# Tuning a minibinder against a Salegentibacter RelE/ParE family toxin

The site on this type II toxin-antitoxin system toxin posed a problem of mixed chemistry. Its helices presented methionine, leucine and aromatic side chains among many acidic and basic ones, so a binder had to cover greasy surface while accommodating the charges beside it.

Target sequence: MTFKLIIKEEAQLEVMEAFLYYERKQNGLGDLFLDHLTSYFRWIRNYLLHFSQKRKPFREAVVKRFPYIIIYEVLESEVIVYSVFNTWQDPAKKKV

Starting design, an 81-residue, three-helix minibinder: MPASEEEIAEIDRIEEKFAGRFLKLLFDFTGDEELVEERAALLKELFAELRKNPPPGDPDPVAARARLRRLRRAVRARRRR

Co-folded model of the target and the binder:
């Protein structure tokens, strides 16, 4: 069963800024970030693997090898990605 | 200050890679063509602004995020006039 995945505009911009940062740091590093991120999006959309709820109703998935977490929620027929949050920031700055 | 030719080429390369990959990702997961078209237009405007004032090689993504958010607000303000 495949859920509809909704990626909020804030999360989209966070992905863009992460890609820009990593790709400028090293050619191909942004690609690696997107590869990992895509795998996590596939898992949570397909309801194959869901991470623990840290702050209800939100779940957090740690992106391997990058200091980012995906903050998302699972509803009846949708998965909503609110943020792709850089963990170097103060946790209080999570905007969900 | 105008961007150097080297800075512009770097930003062009990154835009091509990101836009192609991210728009495909967005379509594959949402199936929403109108959203993809809207984001393609937004990305084009954001990268155009980055070319006018290329960011310094920011040492962390938080500084880059703040810059991109300011750029997004400026672009959206122009579109909503």
């Amino acid at each position: 069963m495949t859920f509809k995945l909704i990626i909020k505009e804030e999360a989209q911009l966070e992905v863009m800024e992460a890609f820009l940062y990593y790709e400028r740091k090293q050619n191909g590093l942004g690609d690696l970030f997107l590869d990992h991120l895509t795998s996590y999006f596939r898992w949570i959309r397909n309801y194959l693997l869901h991470f623990s709820q840290k702050r209800k109703p939100f779940r957090e998935a740690v992106v391997k090898r990058f200091p980012y977490i995906i903050i998302y929620e699972v509803l009846e027929s949708e998965v909503i990605v609110y943020s792709v949050f850089n963990t170097w920031q103060d946790p209080a700055k999570k905007k969900v | 200050m105008p961007a150097s030719e080297e800075e512009i080429a770097e930003i062009d390369r990154i835009e091509e890679k990101f836009a192609g990959r991210f728009l495909k990702l967005l379509f594959d997961f949402t199936g929403d063509e109108e959203l993809v078209e809207e984001r393609a237009a937004l990305l084009k405007e954001l990268f155009a602004e980055l070319r006018k004032n290329p960011p310094p090689g920011d040492p962390d993504p938080v500084a880059a995020r703040a810059r991109l958010r300011r750029l997004r607000r400026a672009v959206r303000a122009r579109r909503r006039r």

All structures and outcomes here were computed, and no affinity was measured. Each round was compared with the baseline, the best design up to that point.

## Round 1: G57→P

Binder G57, in a loop, only grazed target R24. The proline variant was predicted to bind no differently from the baseline. Proline restricts the backbone, but it came no closer to engaging R24, and the change was dropped.

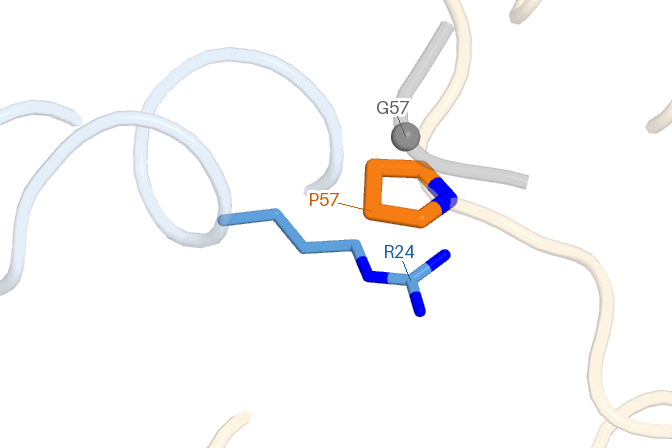
G57→P beside target R24, with the old side chain gray, the new one orange and target residues blue. The close-ups each come from a single predicted structure, whose polar contacts are dashed; the discussion ignores those that don't recur across predictions.

## Round 2: E10→Y

Binder E10, on helix 1, formed a salt bridge with target R24. Introducing tyrosine gave looser predicted binding. It lay against R24 and hydrogen-bonded to the target's L20 backbone, but binder I14 and P55 lost hold of R24. The new contacts apparently did not repay the lost charge pair.

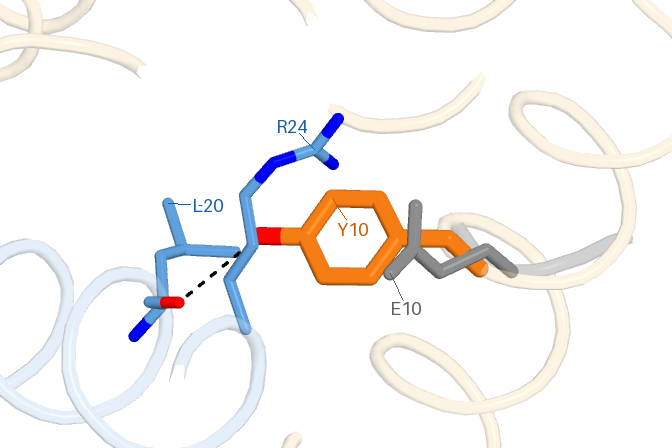
E10→Y with target L20 and R24.

## Round 3: R21→K, D28→E, G57→P

Binder R21 paired with target D31 and D35 and rested on L34, while D28 and G57 skimmed target R45 and R24, respectively. Computed affinity turned out essentially unchanged. K21 kept only the D35 salt bridge, and E28 reached target R42 and R45. Gains and losses may have cancelled, and the baseline stayed.

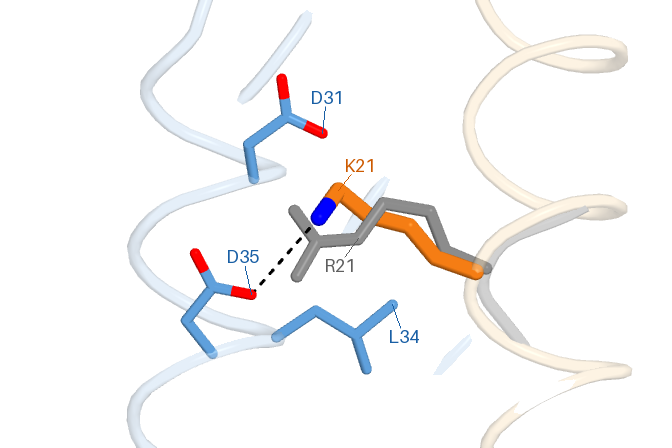
R21→K with target D31, L34 and D35.

## Round 4: P61→Y

Binder P61, on helix 3, sat against target Y21 and W88. Versus the baseline, the tyrosine variant bound about equally well in the model. It kept Y21 and exchanged W88 for N86 and Q89, seemingly an even trade, and was not adopted.

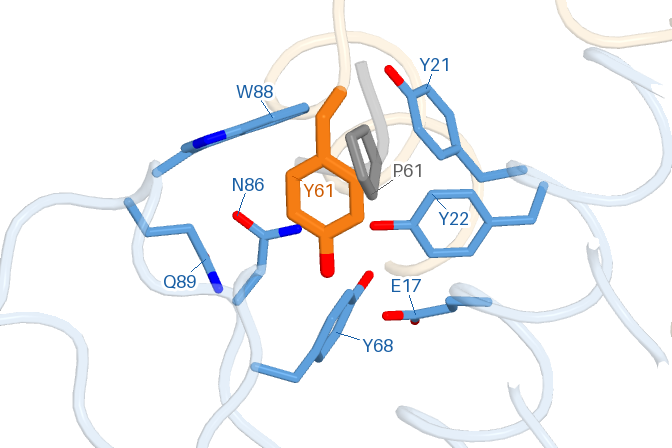
P61→Y with target Y21, N86, W88 and Q89.

## Round 5: R13→Q, L26→R, R39→P

Binder R13 engaged target E23 and N27, L26 touched Q12, and R39 met E9 and Q12. The combination was predicted to weaken binding. None of the replacements held a steady contact, and the binder shifted position. Lost polar pairing, a charge replacing leucine, or proline within helix 2 could each have contributed.

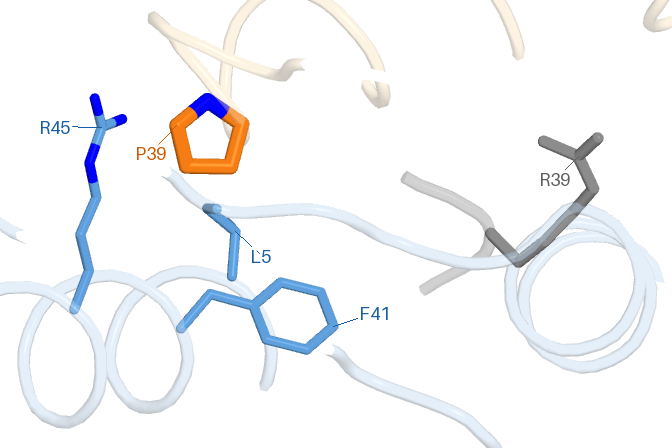
R39→P with target L5, F41 and R45, the old binder overlaid on the new pose.

## Round 6: I14→L, F29→N, R39→H

Binder I14 nestled among target F19, L20, E23 and R24; F29 lay against L5, T38, F41, R42 and R45; and R39 met E9 and Q12. With these changes, modelled affinity slipped. L14 lost F19, N29 retained only L5 and R45, and H39 lost E9. Reduced hydrophobic coverage was a plausible cause, though no single change could be blamed.

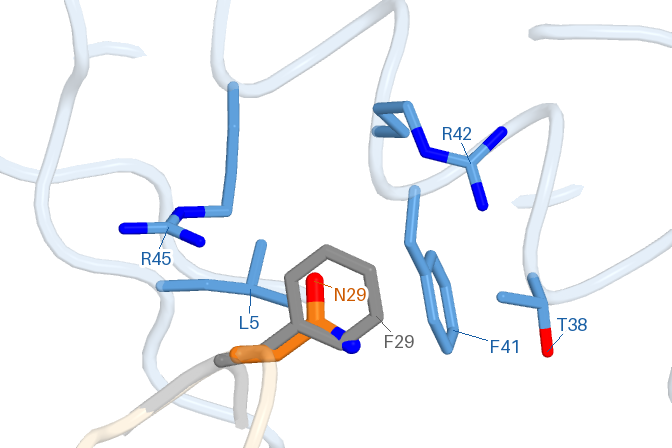
F29→N with target L5, T38, F41, R42 and R45.

## Round 7: K17→N

Binder K17 lay across target F19, bridged E23 and D31, and hydrogen-bonded to N27. The asparagine variant was a weaker predicted binder than the baseline. It still touched F19 and hydrogen-bonded to D31, but a short, neutral side chain could not bridge the acids, which probably explained the decline.

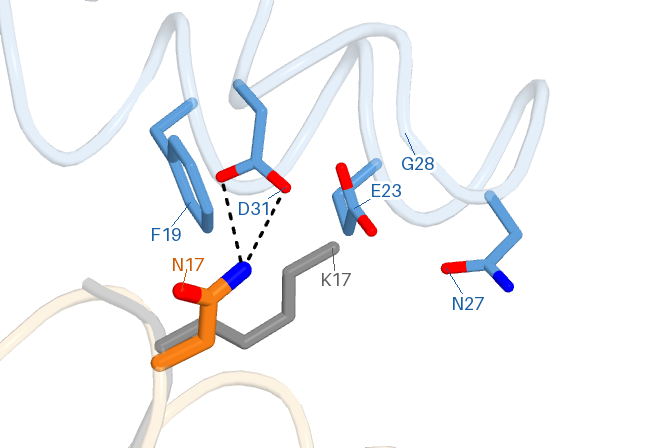
K17→N with target F19, E23, N27 and D31.

## Round 8: I14→H

Binder I14 touched target F19 and L20 as well as E23 and R24. Introducing histidine loosened binding in the prediction. Like leucine earlier, it lost F19 and kept the others, suggesting that isoleucine's branched shape suited this spot.

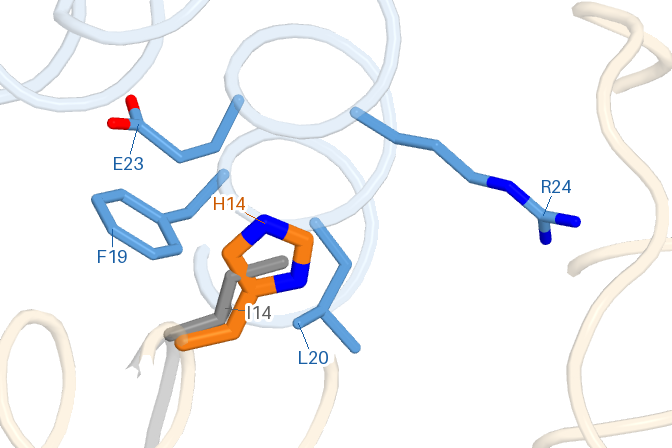
I14→H with target F19, L20, E23 and R24.

## Round 9: L25→N

Binder L25, on helix 1, rested on target F41. Predicted affinity turned out far lower with asparagine. The binder could no longer be placed reliably, so its new contacts were unknown. A polar amide probably disrupted an important hydrophobic anchor.

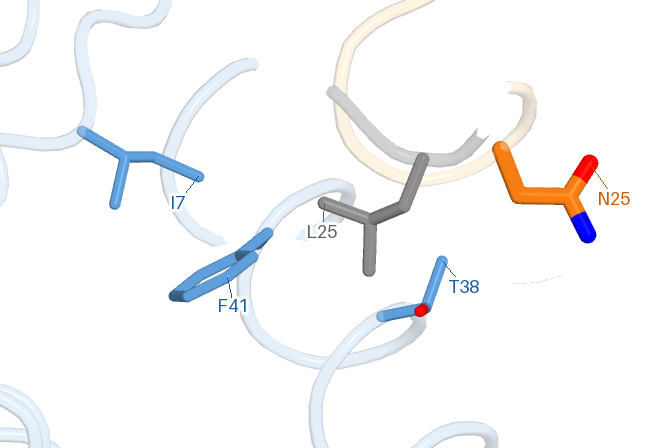
L25→N with target I7, T38 and F41.

## Round 10: L43→I

Binder L43, on helix 2, touched target M16. The isoleucine variant was predicted to bind about as well as the baseline. It made no lasting target contact, but binder F18, L46, F47 and L68 also surrounded M16 and perhaps sufficed. Leucine stayed.

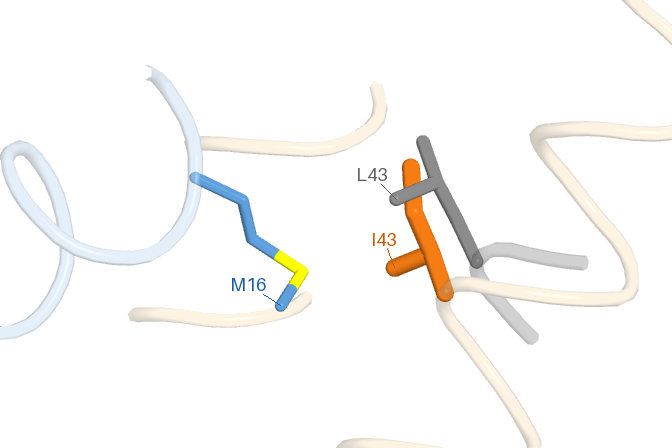
L43→I with target M16.

## Round 11: E10→I

Binder E10 paired with target R24. Isoleucine was computed to weaken binding. It found no steady partner, and as with tyrosine, removing the acid opposite R24 was the likely cost.

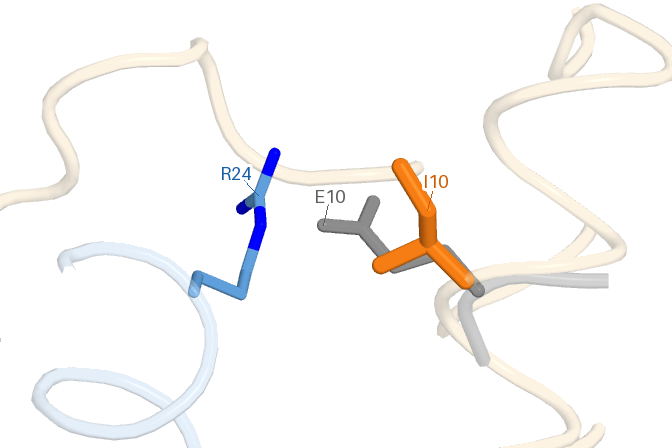
E10→I with target R24.

## Round 12: A41→S, P61→L, A64→V

Binder P61 touched target Y21 and W88, while A41 and A64 had no steady target contacts. With these changes, predicted affinity climbed, and the variant became the baseline.

L61 lay against target Y21 and N86, V64 reached L20, and S41 remained off the interface. Binder D58 gained a salt bridge with target K25, while binder E10 lost its bridge to R24, which was evidently dispensable in this setting. Better hydrophobic coverage by helix 3 may have helped, but the changes were not tested separately.

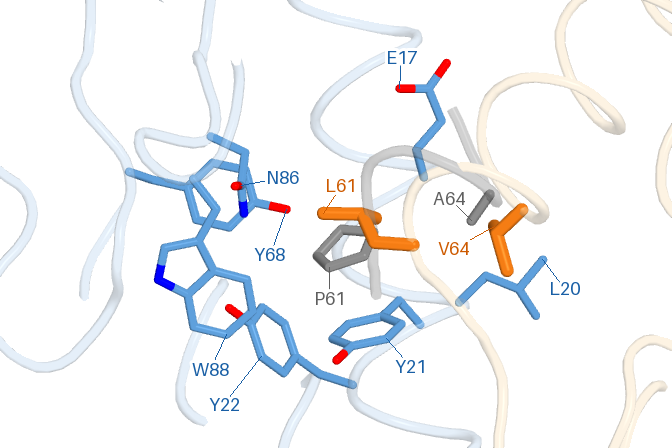
P61→L and A64→V with target L20, Y21, N86 and W88.

## Round 13: R65→I

In the new baseline, binder R65 bridged target E10 and E14, lay on E17 and hydrogen-bonded to Q89, although it sat near the like-charged K95. The isoleucine variant was a weaker binder in the model. It merely brushed E17, so pairing with the acidic patch probably mattered more than any repulsion from K95.

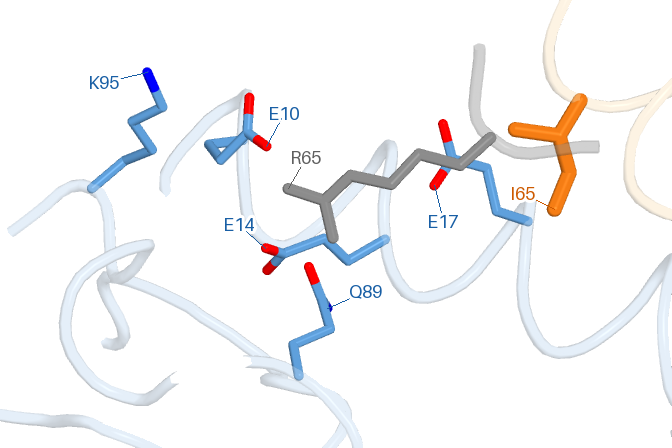
R65→I with target E10, E14, E17, Q89 and K95.

## Round 14: D28→E

Binder D28 hydrogen-bonded through its backbone to target R45. Introducing glutamate left predicted binding steady. The longer side chain added salt bridges to target R42 and R45, while binder F29 lost T38. Exposed charge pairs often gain little because water competes for them, which may have applied here. The change was not kept.

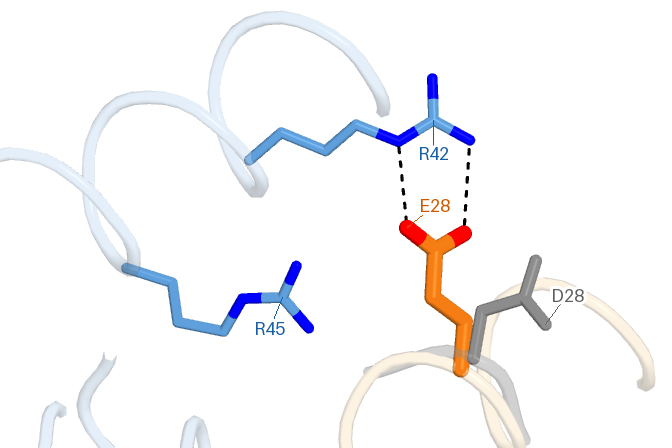
D28→E with target R42 and R45.

## Round 15: R21→K

Binder R21 bridged target D31 and D35, hydrogen-bonded to the D31 backbone and touched L34. Computed affinity with lysine turned out about the same. K21 lay against D31 and L34 and kept the D35 bridge, suggesting that either long cation would serve. Arginine remained.

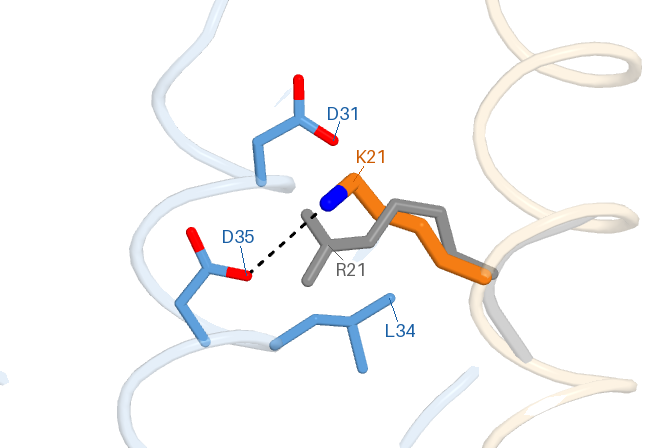
R21→K with target D31, L34 and D35.

## Round 16: G57→P

Binder G57 still only skirted target R24. Versus the baseline, the proline variant was predicted to bind better, and it was carried forward.

P57 itself hardly met R24, but binder P55 now touched target L20, and binder F29 formed a backbone hydrogen bond with target L5. The proline's own contacts did not explain the gain. Since the same change was neutral in round 1, a stiffer loop may have helped only alongside the round 12 changes.

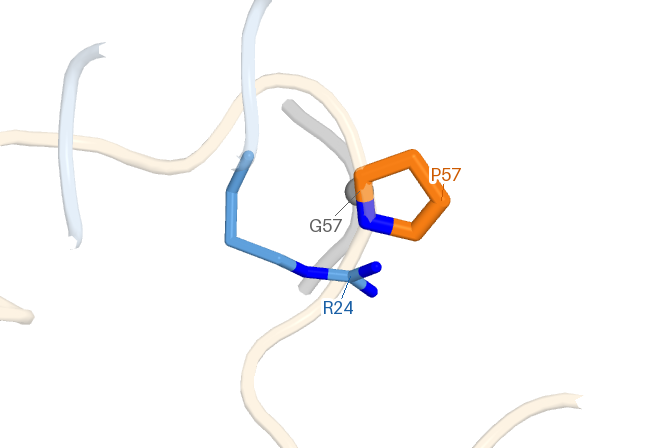
G57→P with target R24.

## Round 17: R21→K, R76→K, R81→Q

Binder R21 engaged target D31, L34 and D35, while R76 and R81, at the C-terminal end, had no steady partners. These changes were predicted to leave binding much as it was. K21 bridged both aspartates, K76 paired with target E9, and Q81 stayed free. The added charge pair apparently contributed little, and the baseline stood.

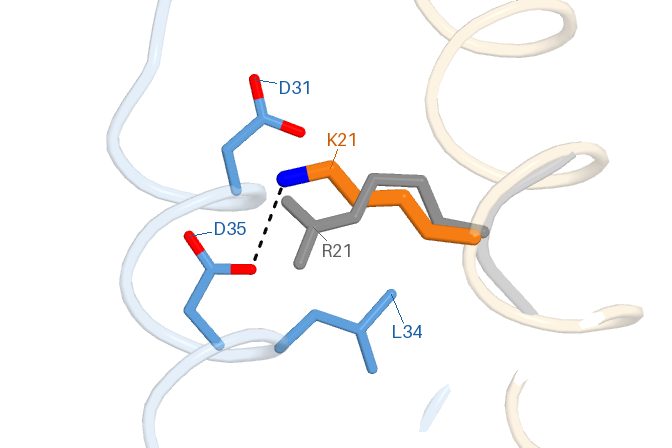
R21→K with target D31, L34 and D35.

## Final design and what the target wants

The best design came from round 16 and carried A41→S, G57→P, P61→L and A64→V. It was predicted to bind far better than the starting design, with a confidently modelled interface.

Final sequence: MPASEEEIAEIDRIEEKFAGRFLKLLFDFTGDEELVEERASLLKELFAELRKNPPPPDPDLVAVRARLRRLRRAVRARRRR

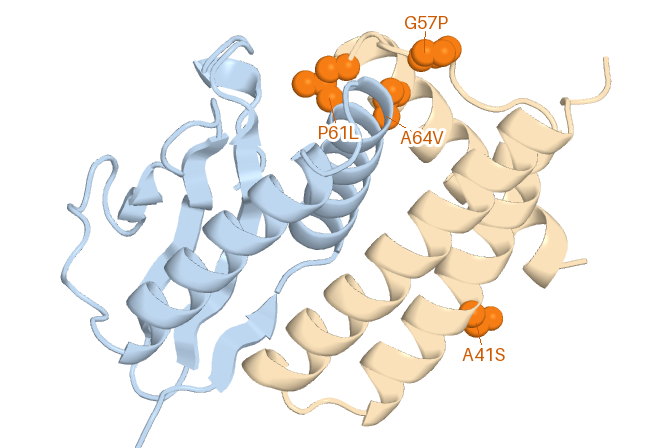
The final complex, with the target pale blue, the binder pale orange and side chains that differ from the start as orange spheres.

The predictions favored a hydrophobic stripe along binder helix 1: I14 against target F19 and L20, F18 against V15, M16 and F19, and L25 and F29 against F41. Polar replacements in this stripe fared poorly, most severely at position 25, although position 29 was changed only in combination. The best design also covered target L20 and Y21 with V64 and L61, beside a loop containing P57.

Around that core, the predictions favored long cations facing the target's acids: binder K17 at E23 and D31, arginine or lysine at position 21 by D31 and D35, and R65 at the patch around E17. They argued against short or neutral replacements at positions 17 and 65, and against removing binder E10 in the starting design. Extra salt bridges from positions 28 and 76 brought no clear predicted benefit.